# Fitting a nanobody to an excisionase family protein

The surface this nanobody covers is formed mostly by two helical stretches and the loops after them, with hydrophobic side chains lying among charged ones. It belongs to an excisionase family DNA binding protein from Desulfurobacteriaceae.

Target sequence: MPKELFNVKVYSVKEIARLLGKSESTIRRYIYDGQLGAIQIGREYLIPESELFAFIKKNQTKPNIWR

Starting nanobody: QVQLVESGGGSVQAGGSLRLSCAASGNTDNIYVFGWFRQAPGKEREGVAALDSLQRKTYYADSVKGRFTVSLDNAKNTVYLQMNSLKPEDTALYYCAAASLVPEDEALDPSEYKYWGQGTQVTVSA

Here is the predicted structure of the unmutated complex.
């Protein structure tokens, strides 16, 4: 389950990996490459929900594949 | 703020077919997962079929595999459940549900779904 930080719904790398069907290392690479926005607090990344949805829309290979 | 409206329910004899529709409206921009659930009197709501439009996968309860097919018509913002070879035990109130994202292993878990329709009754007589 995602957590809230400052009233913003955020996700961990593990949660994103599970939701997107990717490895955690792949999610960390997306963050490192600047594709997925995240907030780093200590050793952890927290990904705001808005950044997750923006990432999904930016990385869809065929717009309307489900539309 | 998503509204779901089911239709297509009715009465049919065992062996028959029905096609349920679920029209989605409102802010569907970040909605990627649709599910069909059912509840018979005295039983808990159970997952029947689900479609993850982001990962392009479908999921089915073992009891309906091979008989039911979930599909999505993006142009109409409508999810369908084709129900073939119906049995009396398929009798239930059928609900359409939607969520932004759901893990694969929880696609048939009703607690993962945020938006729900009011349901459409399916009755299968022997």
């Amino acid at each position: 389950m995602p957590k809230e930080l400052f009233n913003v719904k955020v996700y961990s790398v593990k949660e994103i990996a599970r939701l997107l069907g990717k490895s955690e290392s792949t999610i960390r690479r997306y963050i490192y490459d600047g594709q997925l926005g995240a907030i780093q607090i200590g050793r952890e990344y927290l990904i705001p929900e808005s950044e997750l949805f923006a990432f999904i829309k930016k990385n869809q290979t065929k717009p309307n594949i489900w539309r | 703020q998503v509204q779901l409206v089911e239709s297509g329910g009715g009465s049919v004899q065992a062996g028959g077919s029905l096609r349920l529709s679920c029209a989605a409206s409102g802010n569907t921009d970040n909605i990627y997962v649709f599910g069909w659930f059912r509840q018979a009197p005295g039983k808990e709501r159970e997952g029947v079929a689900a479609l993850d439009s982001l990962q392009r996968k479908t999921y089915y309860a073992d009891s309906v595999k091979g008989r039911f097919t979930v599909s999505l018509d993006n142009a109409k913002n409508t999810v369908y459940l084709q129900m073939n070879s119906l049995k009396p035990e398929d009798t239930a109130l059928y609900y359409c549900a939607a969520a932004s994202l759901v893990p694969e292993d929880e696609a048939l878990d009703p607690s993962e779904y945020k938006y729900w329709g009011q349901g459409t009754q399916v009755t299968v007589s022997a």

All structures here are predictions, and effects on binding are computed from them, not measured. Numbering is sequential along each chain and follows no antibody scheme. Substitutions are always in the binder, and each variant is compared with the working design, the best one so far.

## CDR1 and CDR2

The starting design has no reliable pose, so binder Tyr32 has no known partners. True or false: Y32Q weakens predicted binding? True, it becomes weaker. The pose remains uncertain, leaving no contacts to explain why.

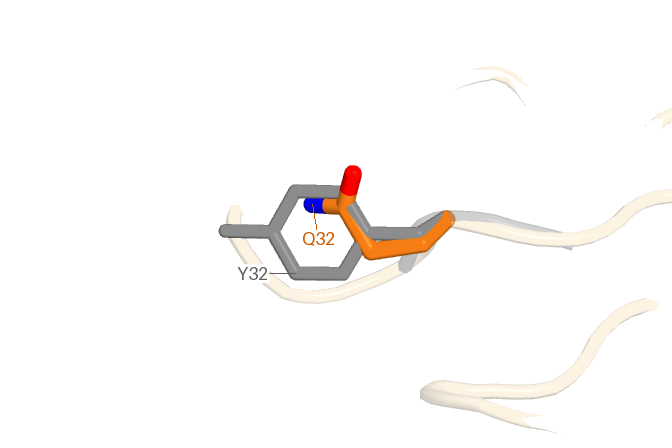
Y32Q, with the old binder laid onto the new pose, has no target residue near enough to draw; close-ups show old side chains gray, new ones orange and target residues blue. Dashes in these pictures mark polar contacts in a single prediction; some don't hold up in repeat predictions, and the text doesn't count them.

The partners of binder Arg56 are equally unknown. Is R56Q positive, negative or null for predicted affinity? Null, most likely. Removing the charge does not settle the pose.

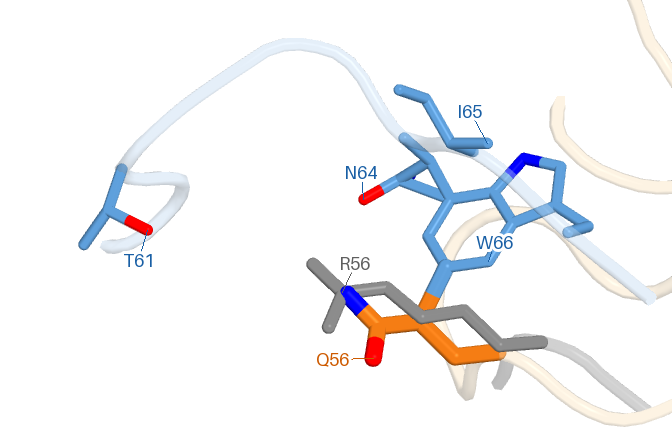
R56Q with target Thr61, Asn64, Ile65 and Trp66.

Binder Leu54 cannot be placed yet either. Is the binder with L54I predicted to be weaker or stronger? Neither. A pose does emerge, with Ile54 against target Leu20 and Ile56 and its backbone hydrogen-bonded to target Gln60, but the starting design stays.

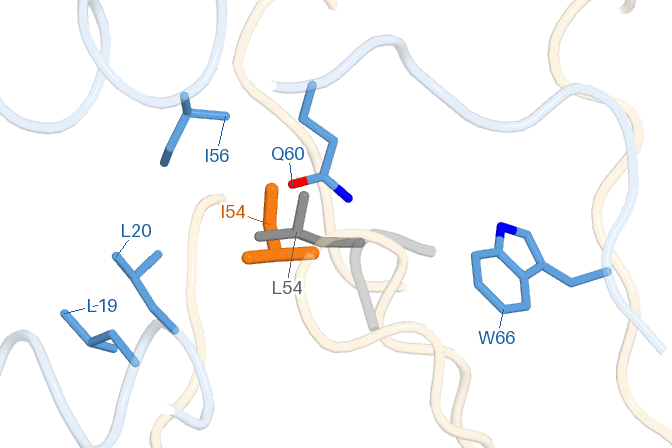
L54I with target Leu19, Leu20, Ile56, Gln60 and Trp66.

Back at the unplaced binder Tyr32, does Y32W strengthen, weaken or preserve predicted binding? It strengthens it, by this estimate. Trp32 lies against target Phe53, Ile56, Lys57 and Gln60, and hydrogen-bonds to that glutamine. Its broad indole probably suits a hydrophobic patch with a polar edge. This becomes the working design.

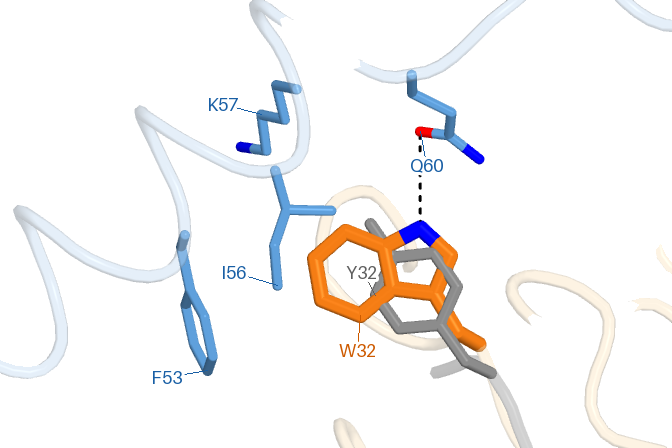
Y32W with target Phe53, Ile56, Lys57 and Gln60.

## The helical face and its edges

Binder Asp29 grazes target Lys57, Ser100 rests on target Phe53, and Leu101 meets target Leu19, Leu52 and Ile56. Would D29W+S100T+L101V tighten or loosen the modelled grip? Loosen it greatly, and the pose becomes unreliable. Valine may be too short to replace the leucine, but no single substitution can be blamed.

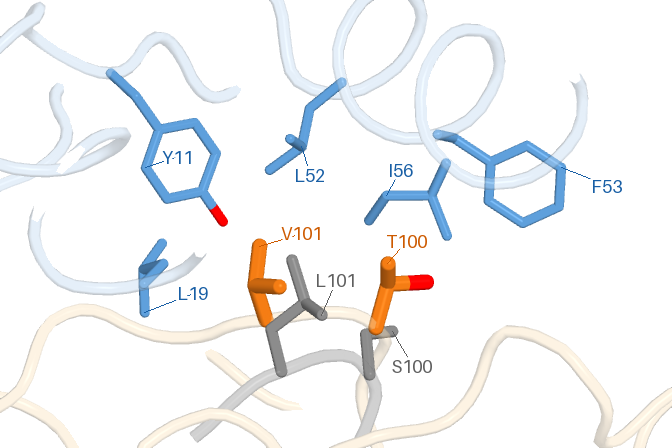
L101V and S100T with target Tyr11, Leu19, Leu52, Phe53 and Ile56.

Binder Arg56 now brushes target Thr61, Lys62 and Pro63. Does predicted binding rise after R56N? No, it stays flat. Asn56 hydrogen-bonds to the backbone of target Asn64 and Ile65, and binder Leu72 reaches target Trp66, but binder Gln55 loses its bond to the target Leu20 backbone. These changes may cancel, and arginine stays.

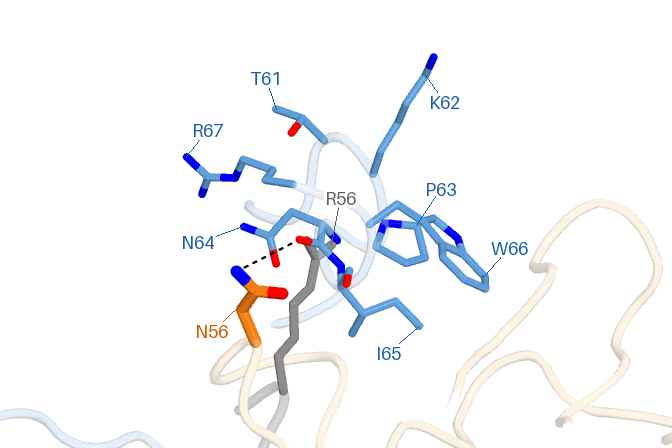
R56N with the target loop from Thr61 to Arg67.

Binder Leu54 sits against target Ile56 and Gln60. True or false: L54K weakens predicted binding? True, and by a wide margin. No dependable pose remains, plausibly because a charge is costly beside hydrophobic side chains.

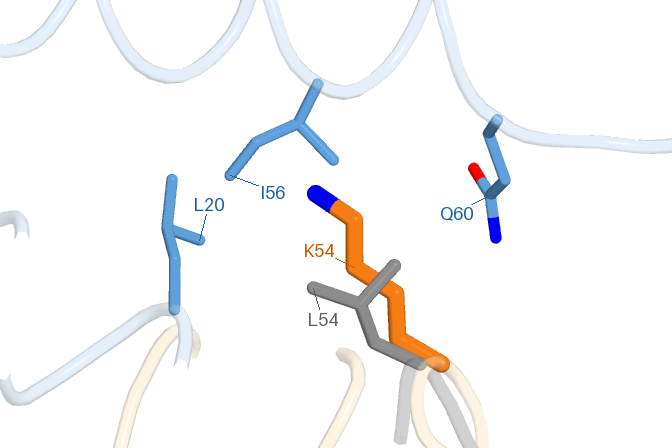
L54K laid onto the earlier design's pose, with target Leu20, Ile56 and Gln60.

Binder Leu54 and Leu101 both touch target Ile56, while binder Pro103 touches target Arg18 and Leu19. Is L54F+L101V+P103H positive, negative or null for predicted affinity? Strongly negative, most likely. The pose dissolves. Reshaping both leucines may spoil the hydrophobic fit, though the effects cannot be separated.

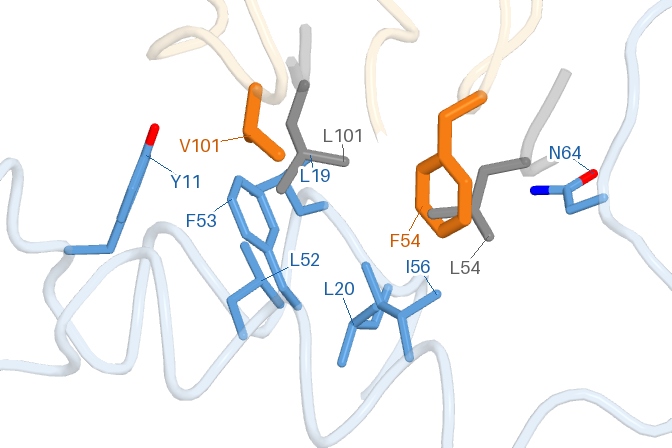
L101V and L54F with target residues including Leu19, Leu20, Leu52, Phe53 and Ile56.

## CDR3 and the first helix

Take binder Pro103 alone, against target Arg18 and Leu19. Is the binder with P103F predicted to be weaker or stronger? Stronger. Phe103 keeps those partners and adds target Glu15, while binder Leu101 gains target Phe53. Binder Gln55 moves its backbone-directed hydrogen bond from target Leu20 to Arg18, and binder Glu106 loses its salt bridge to that arginine. The ring's wider coverage of the helix probably outweighs this loss. Phe103 joins the working design.

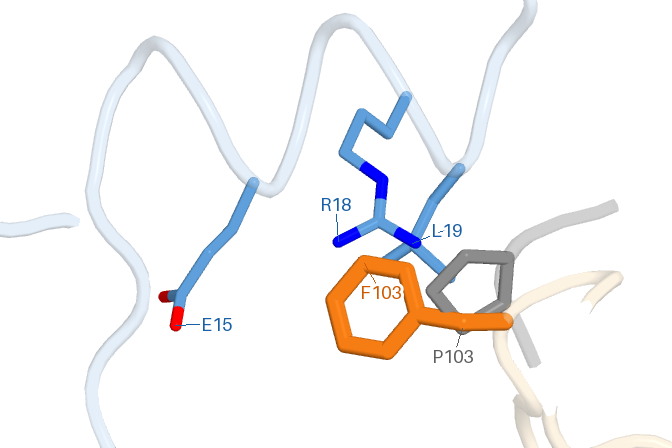
P103F with target Glu15, Arg18 and Leu19.

Binder Glu104 only skims target Arg18, and binder Asp52 and Glu112 have no steady partners. Does D52V+E104P+E112K strengthen, weaken or preserve predicted binding? It strengthens it, by this estimate. Pro104 settles against target Arg18, while Val52 and Lys112 make no lasting contact. Binder Gln55 loses its bond to target Arg18, and binder Leu101 leaves target Leu52 and Ile56. Proline may stiffen CDR3, but the credit belongs to the set, and all three are carried forward.

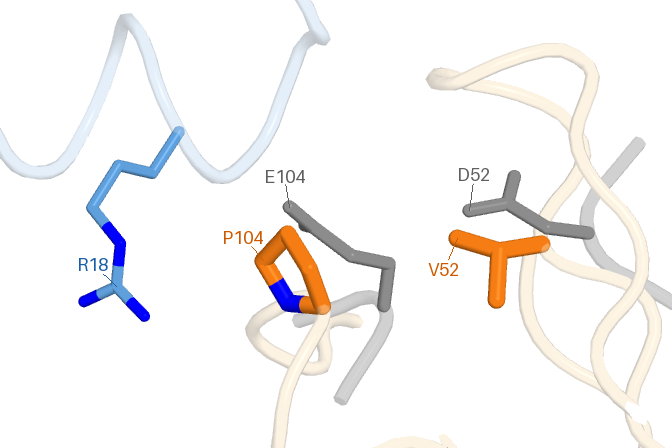
E104P and D52V with target Arg18.

## Around the hydrophobic patch

Binder Thr58, in CDR2, has no regular contact with the target. Would T58S tighten or loosen the modelled grip? Loosen it. Ser58 has no partner either, but binder Leu72 loses target Trp66, which suggests an indirect effect on the binder's shape.

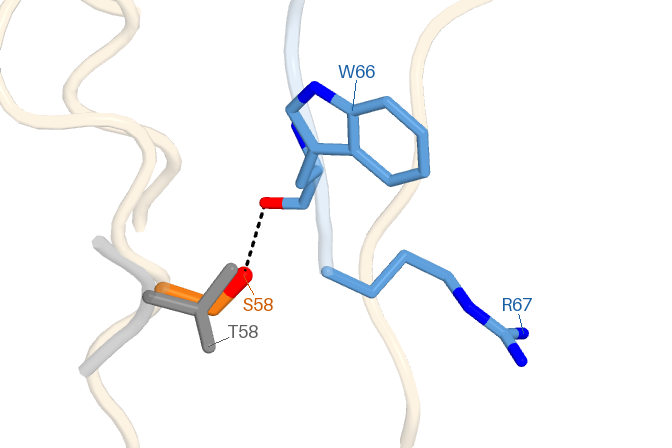
T58S with target Trp66 and Arg67.

Binder Trp32 now covers target Phe53 and Ile56 and hydrogen-bonds to target Gln60. Does predicted binding rise after W32F? No, it falls. Phe32 keeps the hydrophobic partners and reaches target Lys62, but cannot make the hydrogen bond. Binder Asn30 also loses its bond to target Lys57, and gains by binder Gln55 and Leu101 do not compensate. Since tryptophan also outperforms tyrosine and glutamine, both its size and its ring NH may matter.

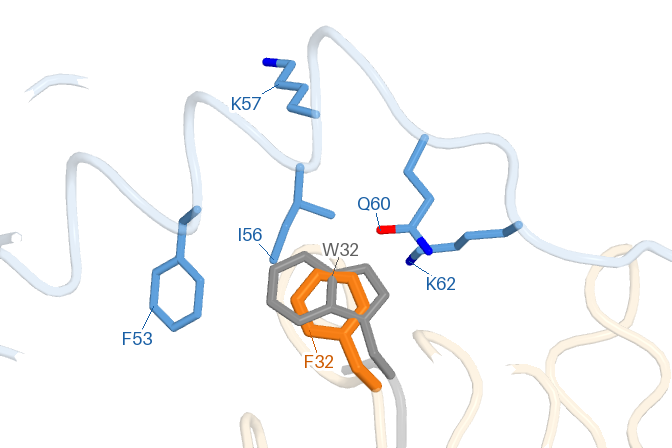
W32F with target Phe53, Ile56, Lys57, Gln60 and Lys62.

Binder Asn30 touches target Phe53 and hydrogen-bonds to target Lys57. Binder Phe103 spans target Pro2, Glu15, Arg18 and Leu19, and binder Pro104 also meets that arginine. True or false: N30V+F103W+P104Q weakens predicted binding? True, it becomes far weaker, with no trustworthy pose. A lost hydrogen bond, an oversized ring or a looser loop could each contribute.

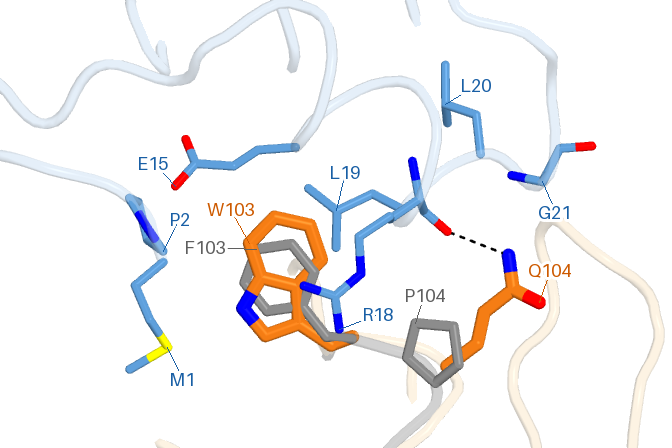
F103W and P104Q with target residues including Pro2, Glu15, Arg18 and Leu19.

Binder Leu54 now lies against target Leu20 and Ile56. Is L54N positive, negative or null for predicted affinity? Strongly negative, most likely. Asn54 only grazes target Leu19, Leu20 and Ile56. Binder Pro104 loses target Arg18, although binder Trp32 and Leu101 gain contacts. Alongside the neutral isoleucine and the damaging lysine, this suggests the position needs a hydrophobic side chain.

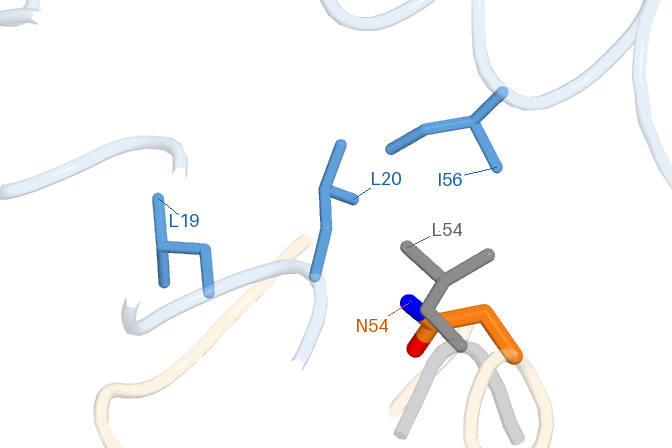
L54N with target Leu19, Leu20 and Ile56.

## Loop flanks and neighbouring contacts

Binder Leu51, at the base of CDR2, lightly touches target Trp66 and Arg67. Is the binder with L51P predicted to be weaker or stronger? Stronger. Pro51 has no steady partner, yet binder Asp29 forms a salt bridge with target Lys57, binder Gln55 meets target Leu19, and binder Arg56 hydrogen-bonds to the target Leu20 backbone. Proline may reshape the loop and shift how the binder sits. It enters the working design.

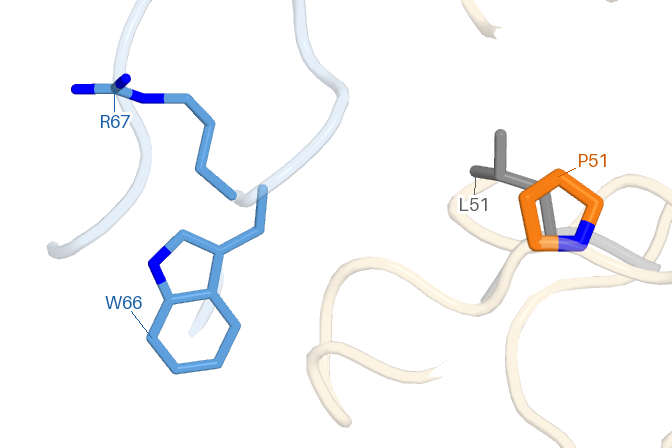
L51P with target Trp66 and Arg67.

Binder Ser100 rests against target Phe53. Does S100Y strengthen, weaken or preserve predicted binding? It weakens it, by this estimate. Tyr100 touches the same residue and gains no other. Crowding is possible, but the contacts do not explain the drop.

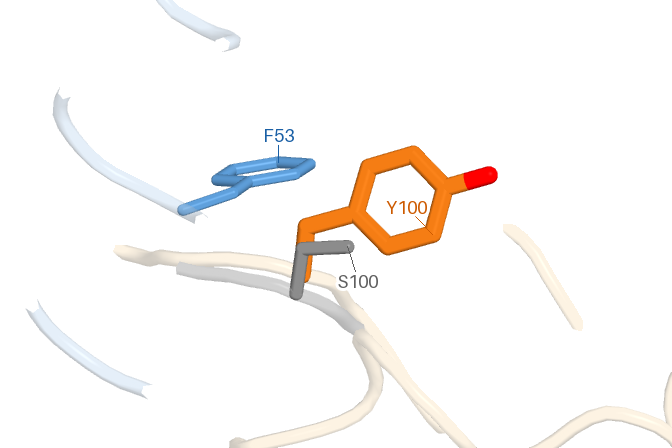
S100Y with target Phe53.

Binder Lys112, in CDR3, makes glancing contact with target Met1. Would K112V tighten or loosen the modelled grip? Neither, likely. Val112 has no steady partner, so the position appears peripheral, and lysine stays.

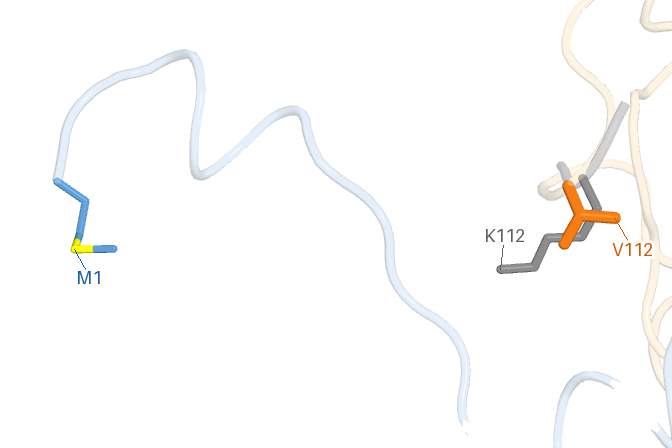
K112V with target Met1.

Binder Asp29 pairs with target Lys57, binder Leu54 contacts target Leu20 and Ile56, and binder Val102 skims target Leu19. Does predicted binding rise after D29S+L54V+V102W? No, it falls steeply, and the pose becomes uncertain. The variant removes a salt bridge partner, shortens a hydrophobic side chain and adds bulk, and any of these might be responsible.

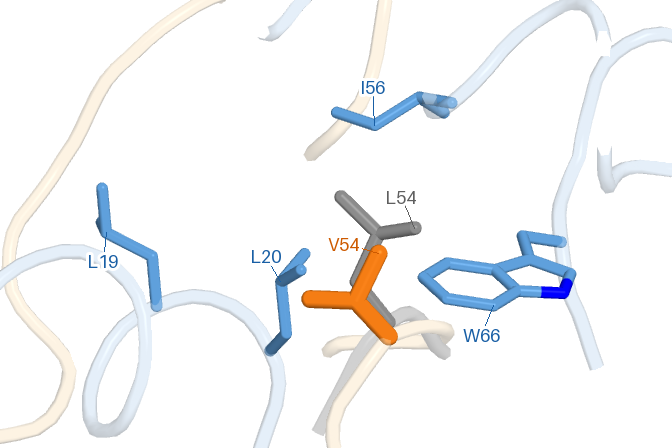
L54V laid onto the earlier design's pose, with target Leu19, Leu20, Ile56 and Trp66.

## The whole interface

The best design combines Y32W+L51P+D52V+P103F+E104P+E112K. It has a confidently modelled interface and is predicted to bind far better than the start.

Final nanobody: QVQLVESGGGSVQAGGSLRLSCAASGNTDNIWVFGWFRQAPGKEREGVAAPVSLQRKTYYADSVKGRFTVSLDNAKNTVYLQMNSLKPEDTALYYCAAASLVFPDEALDPSKYKYWGQGTQVTVSA

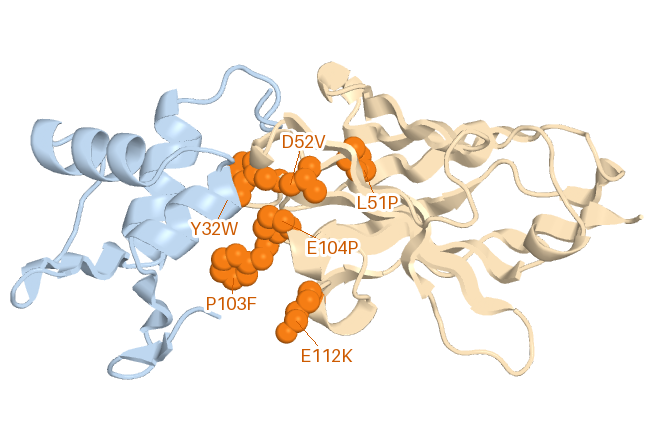
The final complex, with the target pale blue, the binder pale orange and side chains that differ from the start as orange spheres.

The predictions favor hydrophobic coverage of target Leu19, Leu20, Leu52, Phe53 and Ile56. On the binder, that means tryptophan at 32, a leucine-sized aliphatic side chain at 54, and phenylalanine at 103 along the first helix. Binder Leu101 also covers this patch, though it is only changed in combinations.

Polar partners line the rim in the final model. Binder Asp29 and Asn30 engage target Lys57, and binder Asp105 pairs with target Arg18. Binder Gln55 and Arg56 hydrogen-bond to the target backbone from Leu19 to Gly21, although that arginine sits near the like charge of target Lys22. Binder Phe34 and Asn74 reach the target's tail at Ile65.

Away from the centre, the predictions favor proline at binder 51, threonine at 58, and Pro104 as part of its three-substitution set. They argue against a polar or charged side chain at binder 54, a smaller one at 32, tyrosine in place of Ser100, and replacing several contact residues at once.